Client: The target is a TonB C-terminal domain-containing protein from Stenotrophomonas: MPASAQFPDVVAEAIPEPPSSPASPDDAAERSQQAAPPAPSLPPAPRHAGRMQANWTGEVLARLERFRRYPRAAQVARQQGVAYVHVRIDRQGRVLSAALQRSSGHALLDEEALQTFHRAQPLPAPPASLPDPVELEVPVEFFLR

The starting minibinder is: MEEYYVFILLVPKNLKKKDGEYENDFYFPVDRKDGEYERVRVRYKASDFLKLVSEILRRYRRR

Structure prediction before any mutation:
Amino acid sequence: MPASAQFPDVVAEAIPEPPSSPASPDDAAERSQQAAPPAPSLPPAPRHAGRMQANWTGEVLARLERFRRYPRAAQVARQQGVAYVHVRIDRQGRVLSAALQRSSGHALLDEEALQTFHRAQPLPAPPASLPDPVELEVPVEFFLR
Amino acid sequence: MEEYYVFILLVPKNLKKKDGEYENDFYFPVDRKDGEYERVRVRYKASDFLKLVSEILRRYRRR
Repeated sequence: MPASAQFPDVVAEAIPEPPSSPASPDDAAERSQQAAPPAPSLPPAPRHAGRMQANWTGEVLARLERFRRYPRAAQVARQQGVAYVHVRIDRQGRVLSAALQRSSGHALLDEEALQTFHRAQPLPAPPASLPDPVELEVPVEFFLR
Repeated sequence: MEEYYVFILLVPKNLKKKDGEYENDFYFPVDRKDGEYERVRVRYKASDFLKLVSEILRRYRRR
């Protein structure tokens, strides 16, 4: 498993696959078969563990964490899912767009995922070394434990 | 009592493509507490992105 650590359809020591399985695994299991990767690492073993506050992406994550919420109506309805949001951020940290790339299956969750970005504006300004605009793909998972 | 969680994963759209694969850093919170995150470098094909995310999320739900 390389990816330094593993991979995706590979478990580069790191990745395992999503479960769906059976379709047509790559080899023995595509990584054990998507079916049930007992996958070793979680996540693909962090290679830079520890608190990292100097990196712009980490600062964005910290900002978003302050505004994340689980909508009450969705809590009552026990809705869960993962919304995928594609976000474009300008040089001043403004959200130029936040678009739903893939629905979580529930409109309340999808809308909250989008609104989180808008409520968190302005995000930390991207450094000049990053493209303008910066684009992020952001899975936002809502779950009950 | 059930607890409700929101987990956010940031994946910059770094397009360093080689042999049909991307190499990006994934950023996600640690233990869902303030200010801490982990960075993991991952190489993947675009077609495998959803599978990769699903596996990461599945593993983090177990924590």

Consultant: All structures and binding effects here are computed predictions, not measurements.

Client: The first mutant changes binder Phe7 to His and Leu50 to Glu. Phe7 pairs backbones with target Glu141, while Leu50 rests against target Tyr84 and Arg102. What happens?

Consultant: Predicted affinity is higher, making this the current lead. His7 keeps the pairing, adds a hydrogen bond to target Glu141 and touches Phe143. Glu50 hydrogen-bonds to target Tyr84 and forms a salt bridge with Arg102. Either polar match could explain the gain.

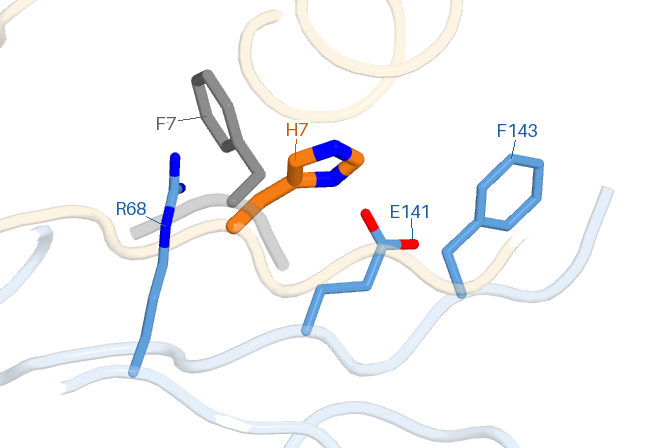
Phe7 to His, old side chain gray and new orange, with target Arg68, Glu141 and Phe143 in blue. Only one of the repeated predictions is pictured each time, with dashes for its possible hydrogen bonds; the discussion ignores those that don't recur across predictions.

Client: What about Asp48 to Glu with Leu57 to Phe, in the binder's helix? Only Leu57 steadily touches the target, at Glu141.

Consultant: Predicted affinity is higher, and both carry forward. Phe57 covers target Val82, Pro139 and Glu141, while Glu48 makes no lasting contact, so the broader ring probably matters more.

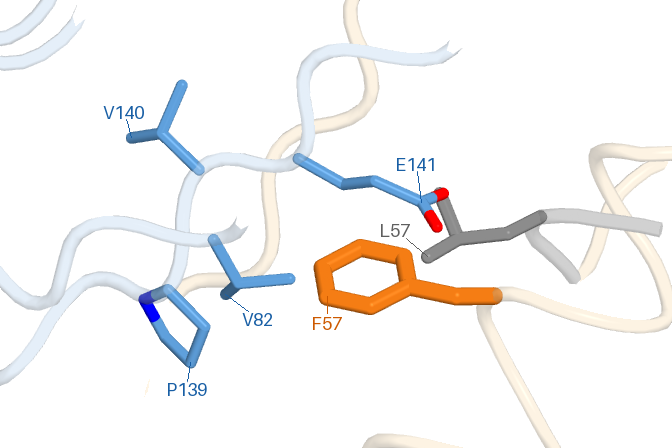
Leu57 to Phe, with target Val82, Pro139 and Glu141.

Client: And Tyr4 to Arg with Arg41 to Ile? Tyr4 lies against target Tyr70, Gln75 and Leu144; Arg41 has no steady partner.

Consultant: Predicted affinity is much lower. Arg4 keeps those neighbours and Ile41 reaches target Ala29. Perhaps the largely nonpolar patch prefers a ring to a charge.

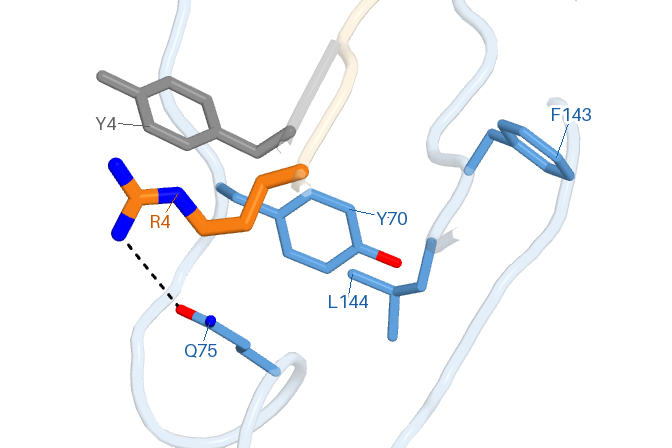
Tyr4 to Arg, with target Tyr70, Gln75 and Leu144.

Client: Pro29, in the binder's second strand, has no lasting target contact. How does Pro29 to Leu fare?

Consultant: It lowers predicted affinity. Leu29 reaches target Glu65, but the binder shifts, and its Tyr27 and Tyr37 lose hydrogen bonds to target Asn55 and Glu65, which may outweigh that contact.

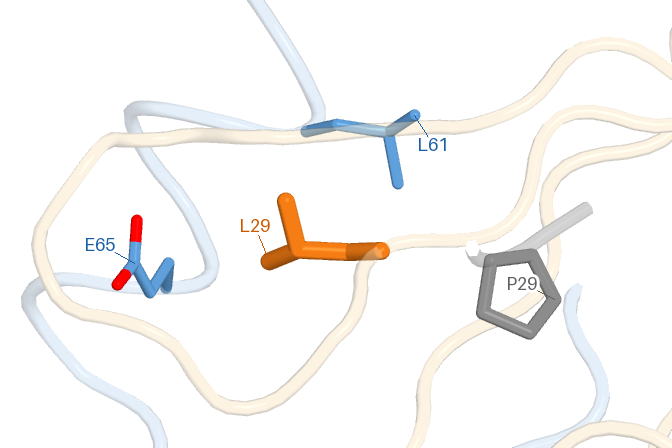
Pro29 to Leu, with target Leu61 and Glu65.

Client: Suppose we take His7 to Phe and Phe57 to Leu? His7 hydrogen-bonds to target Glu141, which Phe57 touches alongside Val82 and Pro139.

Consultant: Predicted affinity is far lower. Phe7 retains only the backbone pairing, and Leu57 misses target Pro139. Either loss could be responsible.

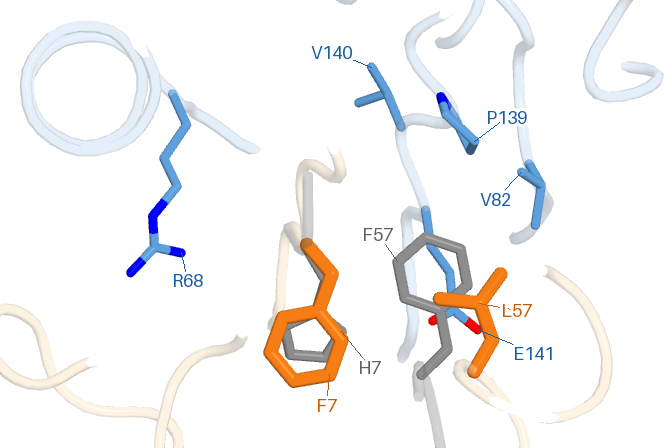
His7 to Phe and Phe57 to Leu, with target Val82, Pro139 and Glu141.

Client: What about Arg39 to Tyr, in the binder's third strand? Arg39 grazes target Gln53 and Asn55.

Consultant: This mutant has lower predicted affinity. Tyr39 meets target Arg47 and hydrogen-bonds to His48, but binder Tyr37 loses its bond to target Glu65, possibly a poor trade.

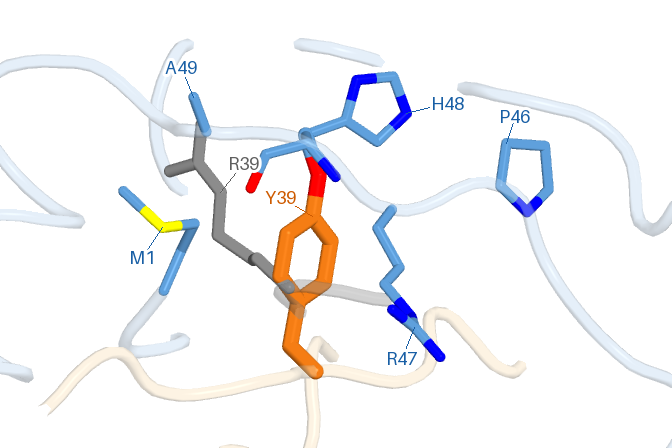
Arg39 to Tyr, with target Arg47 and His48.

Client: And Arg39 to Thr at that glancing contact, plus Phe57 to Asn over target Val82, Pro139 and Glu141?

Consultant: Predicted affinity is much lower, and the binder's placement is too uncertain to describe contacts. Small, polar asparagine plausibly cannot replace the ring's packing, though Thr39 may contribute.

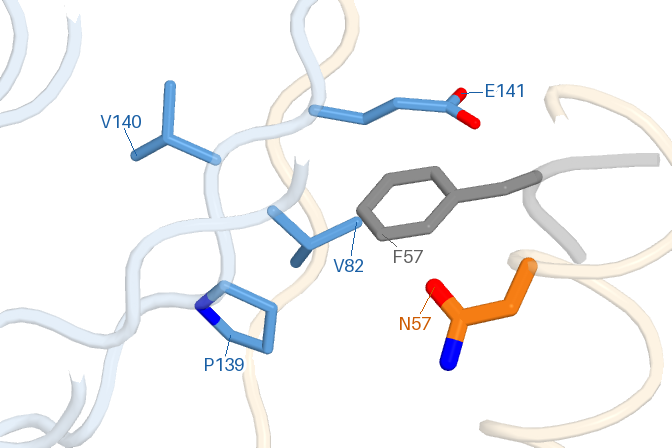
Phe57 to Asn, overlaid on the current lead's pose, with target Val82, Pro139 and Glu141.

Client: Binder Leu10 nestles among target Thr57, Val60, Leu61 and Val138. What does Leu10 to Phe do?

Consultant: It leaves predicted affinity far lower. Phe10 touches target Thr57, Leu61 and Leu136 but misses Val60 and Val138, suggesting that the ring cannot fit leucine's recess.

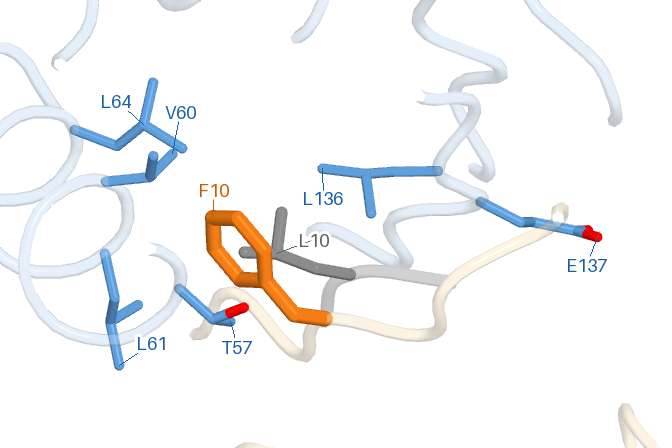
Leu10 to Phe, with target Thr57, Val60, Leu61 and Leu136.

Client: How about Glu36 to Met with Glu50 to Leu? Glu36, in a loop, lacks a steady partner; Glu50 pairs with target Arg102.

Consultant: Predicted affinity is lower. Met36 touches target Arg47, and Leu50 lies against target Tyr84 and Arg102. That packing apparently fails to replace the salt bridge.

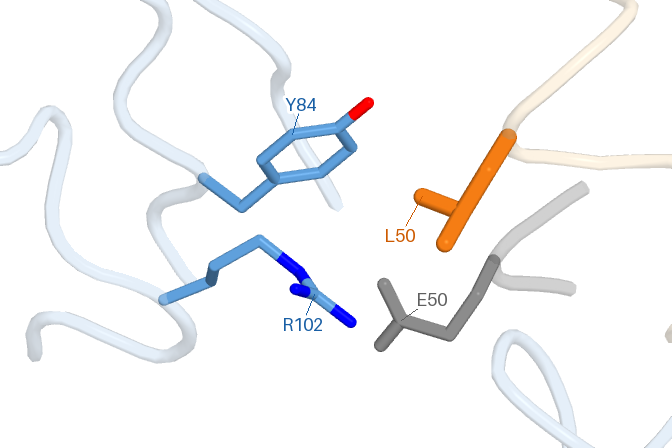
Glu50 to Leu, with target Tyr84 and Arg102.

Client: And Leu9 to Lys with Pro12 to Asp? These first-strand residues rest on target Pro139 and Leu136, respectively.

Consultant: Predicted affinity is much lower, with no reliable bound arrangement. Charges facing nonpolar partners are a likely cause, though neither substitution is isolated.

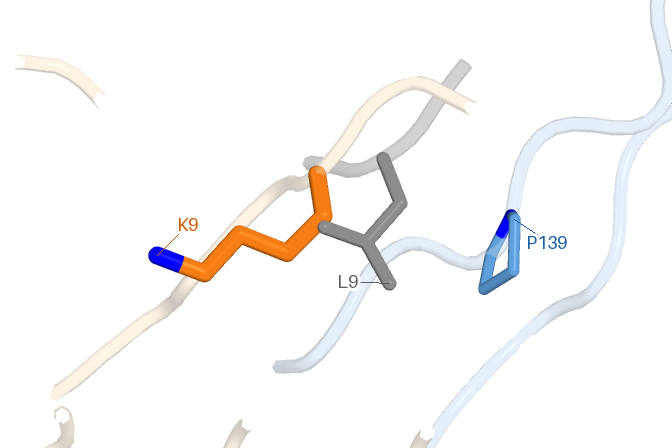
Leu9 to Lys, overlaid on the current lead's pose, with target Pro139.

Client: What of Glu2 to Ile with Phe57 to Tyr? Glu2 forms a salt bridge with target Arg78; Phe57 covers target Val82, Pro139 and Glu141.

Consultant: The pair gives far lower predicted affinity. Ile2 touches Arg78 without the charge pairing. Tyr57 hydrogen-bonds to the Pro139 backbone but leaves Val82. The missing bridge or the added hydroxyl could be to blame.

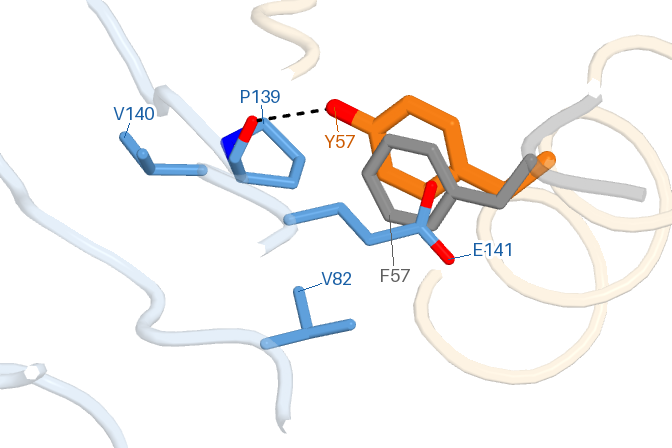
Phe57 to Tyr, with target Val82, Pro139 and Glu141.

Client: And Phe49 to Thr with Arg61 to Glu? Phe49 touches target Tyr84 and Glu137; Arg61 forms a salt bridge with target Glu141 and contacts Phe143 and Arg145.

Consultant: Predicted affinity is about the same, so the current lead stays. Thr49 only brushes Glu137, and Glu61 sits near the like-charged Glu141. New contacts from binder Glu2, Tyr4 and Val6 may compensate.

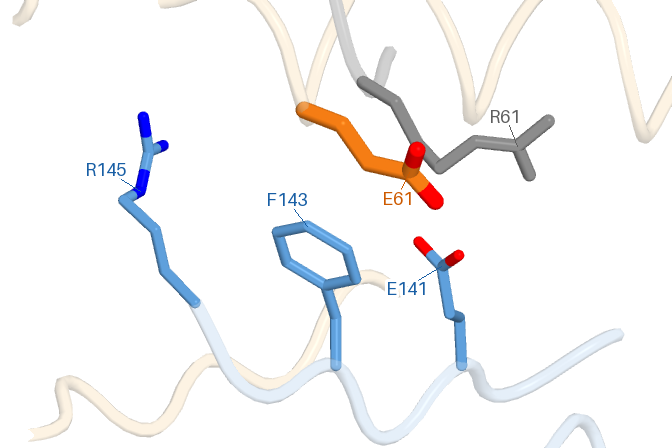
Arg61 to Glu, with target Glu141, Phe143 and Arg145.

Client: What about Leu9 to Val with Arg59 to Trp? Leu9 touches and pairs backbones with target Pro139; Arg59 has no steady contact.

Consultant: Predicted affinity is essentially unchanged, and neither is kept. Val9 preserves both interactions and Trp59 merely skims target Leu42 and Pro43, so a smaller nonpolar residue seems tolerable at binder position 9.

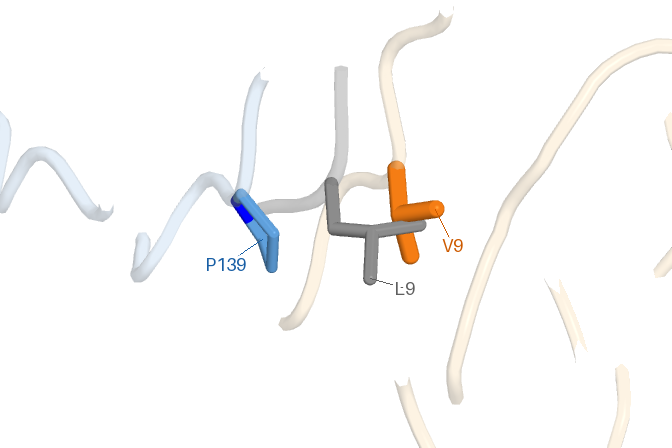
Leu9 to Val, with target Pro139.

Client: And Tyr37 to Phe with Arg58 to Val? Tyr37 touches target Met52 and Leu61 and hydrogen-bonds to Glu65; Arg58 lacks a regular partner.

Consultant: Predicted affinity comes out lower. Phe37 lies against target Gly58 and Leu61, while Val58 stays unengaged. The lost hydroxyl, with its bond to Glu65, is the likelier cause.

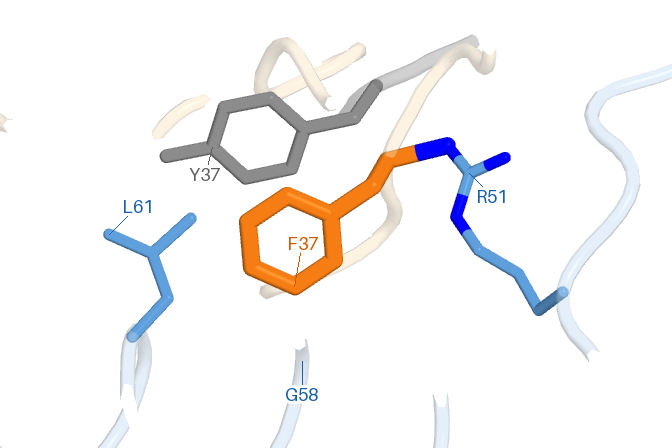
Tyr37 to Phe, with target Gly58 and Leu61.

Client: Binder Tyr5 leans on target Phe143 and pairs with its backbone. How does Tyr5 to Ile fare?

Consultant: Predicted affinity is lower. Ile5 keeps both interactions and touches target Arg145, but binder Tyr37 loses its contact with target Met52 and its bond to Glu65. The cost may therefore be indirect.

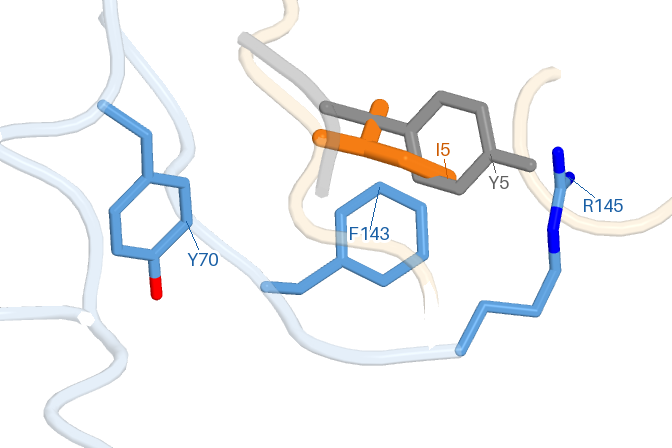
Tyr5 to Ile, with target Phe143 and Arg145.

Client: What about Glu50 to Lys with Arg61 to Lys? The originals form salt bridges with target Arg102 and Glu141, respectively.

Consultant: Together they lower predicted affinity. Lys61 keeps its bridge, though not the backbone bond to target Arg145. Lys50 puts positive charge beside Arg102, making repulsion the main suspect.

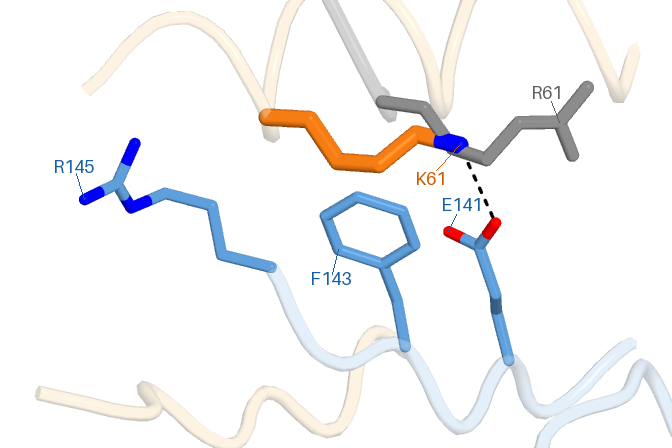
Arg61 to Lys, with target Glu141, Phe143 and Arg145.

Client: And Leu9 to Ile, where the binder's strand meets target Pro139?

Consultant: Predicted affinity is higher, and this becomes the current lead. Ile9 keeps the same contacts, while binder Glu2, Val6 and His7 gain packing against target Leu144, Arg69 and Phe143, respectively. Isoleucine may help by combining valine's strand-friendly branching with leucine's bulk.

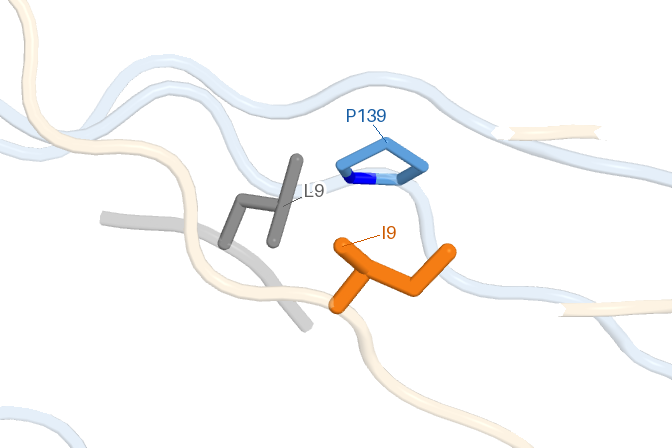
Leu9 to Ile, with target Pro139.

Client: What of Lys13 to Leu with Lys16 to Pro, in a binder loop? Lys13 touches target His86 and Glu135 through Glu137; Lys16 has no steady contact.

Consultant: Predicted affinity hardly moves, so the current lead stands. Leu13 loses His86 but keeps the rest, including backbone pairing with Glu135, and Pro16 stays unengaged. Neither lysine appears essential.

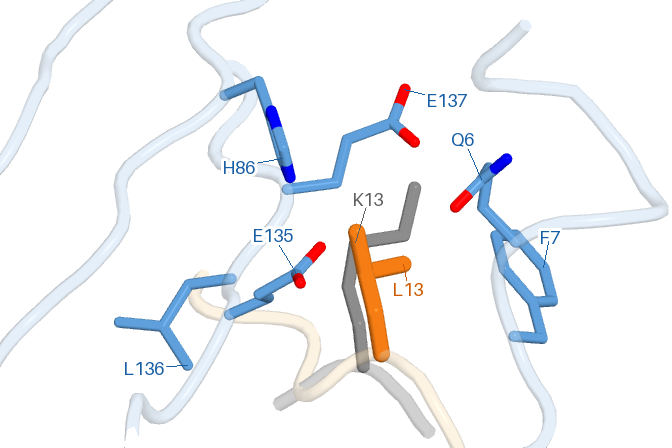
Lys13 to Leu, with target His86, Glu135, Leu136 and Glu137.

Client: Which design is best overall?

Consultant: The one carrying Phe7 to His, Leu9 to Ile, Asp48 to Glu, Leu50 to Glu and Leu57 to Phe, with a confidently modelled interface and much higher predicted affinity than the start: MEEYYVHIILVPKNLKKKDGEYENDFYFPVDRKDGEYERVRVRYKASEFEKLVSEIFRRYRRR

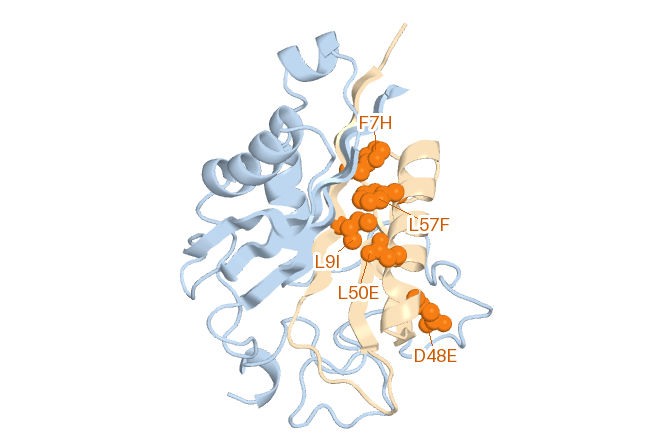
The final complex, target pale blue and binder pale orange, with substituted side chains as orange spheres.

Client: So what does this target want from a binder?

Consultant: The predictions favor a strand pairing backbones with target Glu135 through Arg145. Along that binder strand, they prefer Ile9 against target Pro139 and Leu10 in the recess by target Val60 and Val138. Binder Tyr5 beats isoleucine, and Pro29, in the next strand, beats leucine.

Paired substitutions suggest, less firmly, an aromatic Tyr4 by target Tyr70, a nonpolar Phe57 ring over target Val82 and Pro139, hydrogen-bonding His7 and Tyr37 for target Glu141 and Glu65, and acidic Glu2 and Glu50 facing target Arg78 and Arg102.

The predictions disfavor charges against nonpolar patches, a bulky ring at binder position 10, polar groups at 57 and positive charge at 50. New peripheral contacts seem a poor exchange for established hydrogen bonds.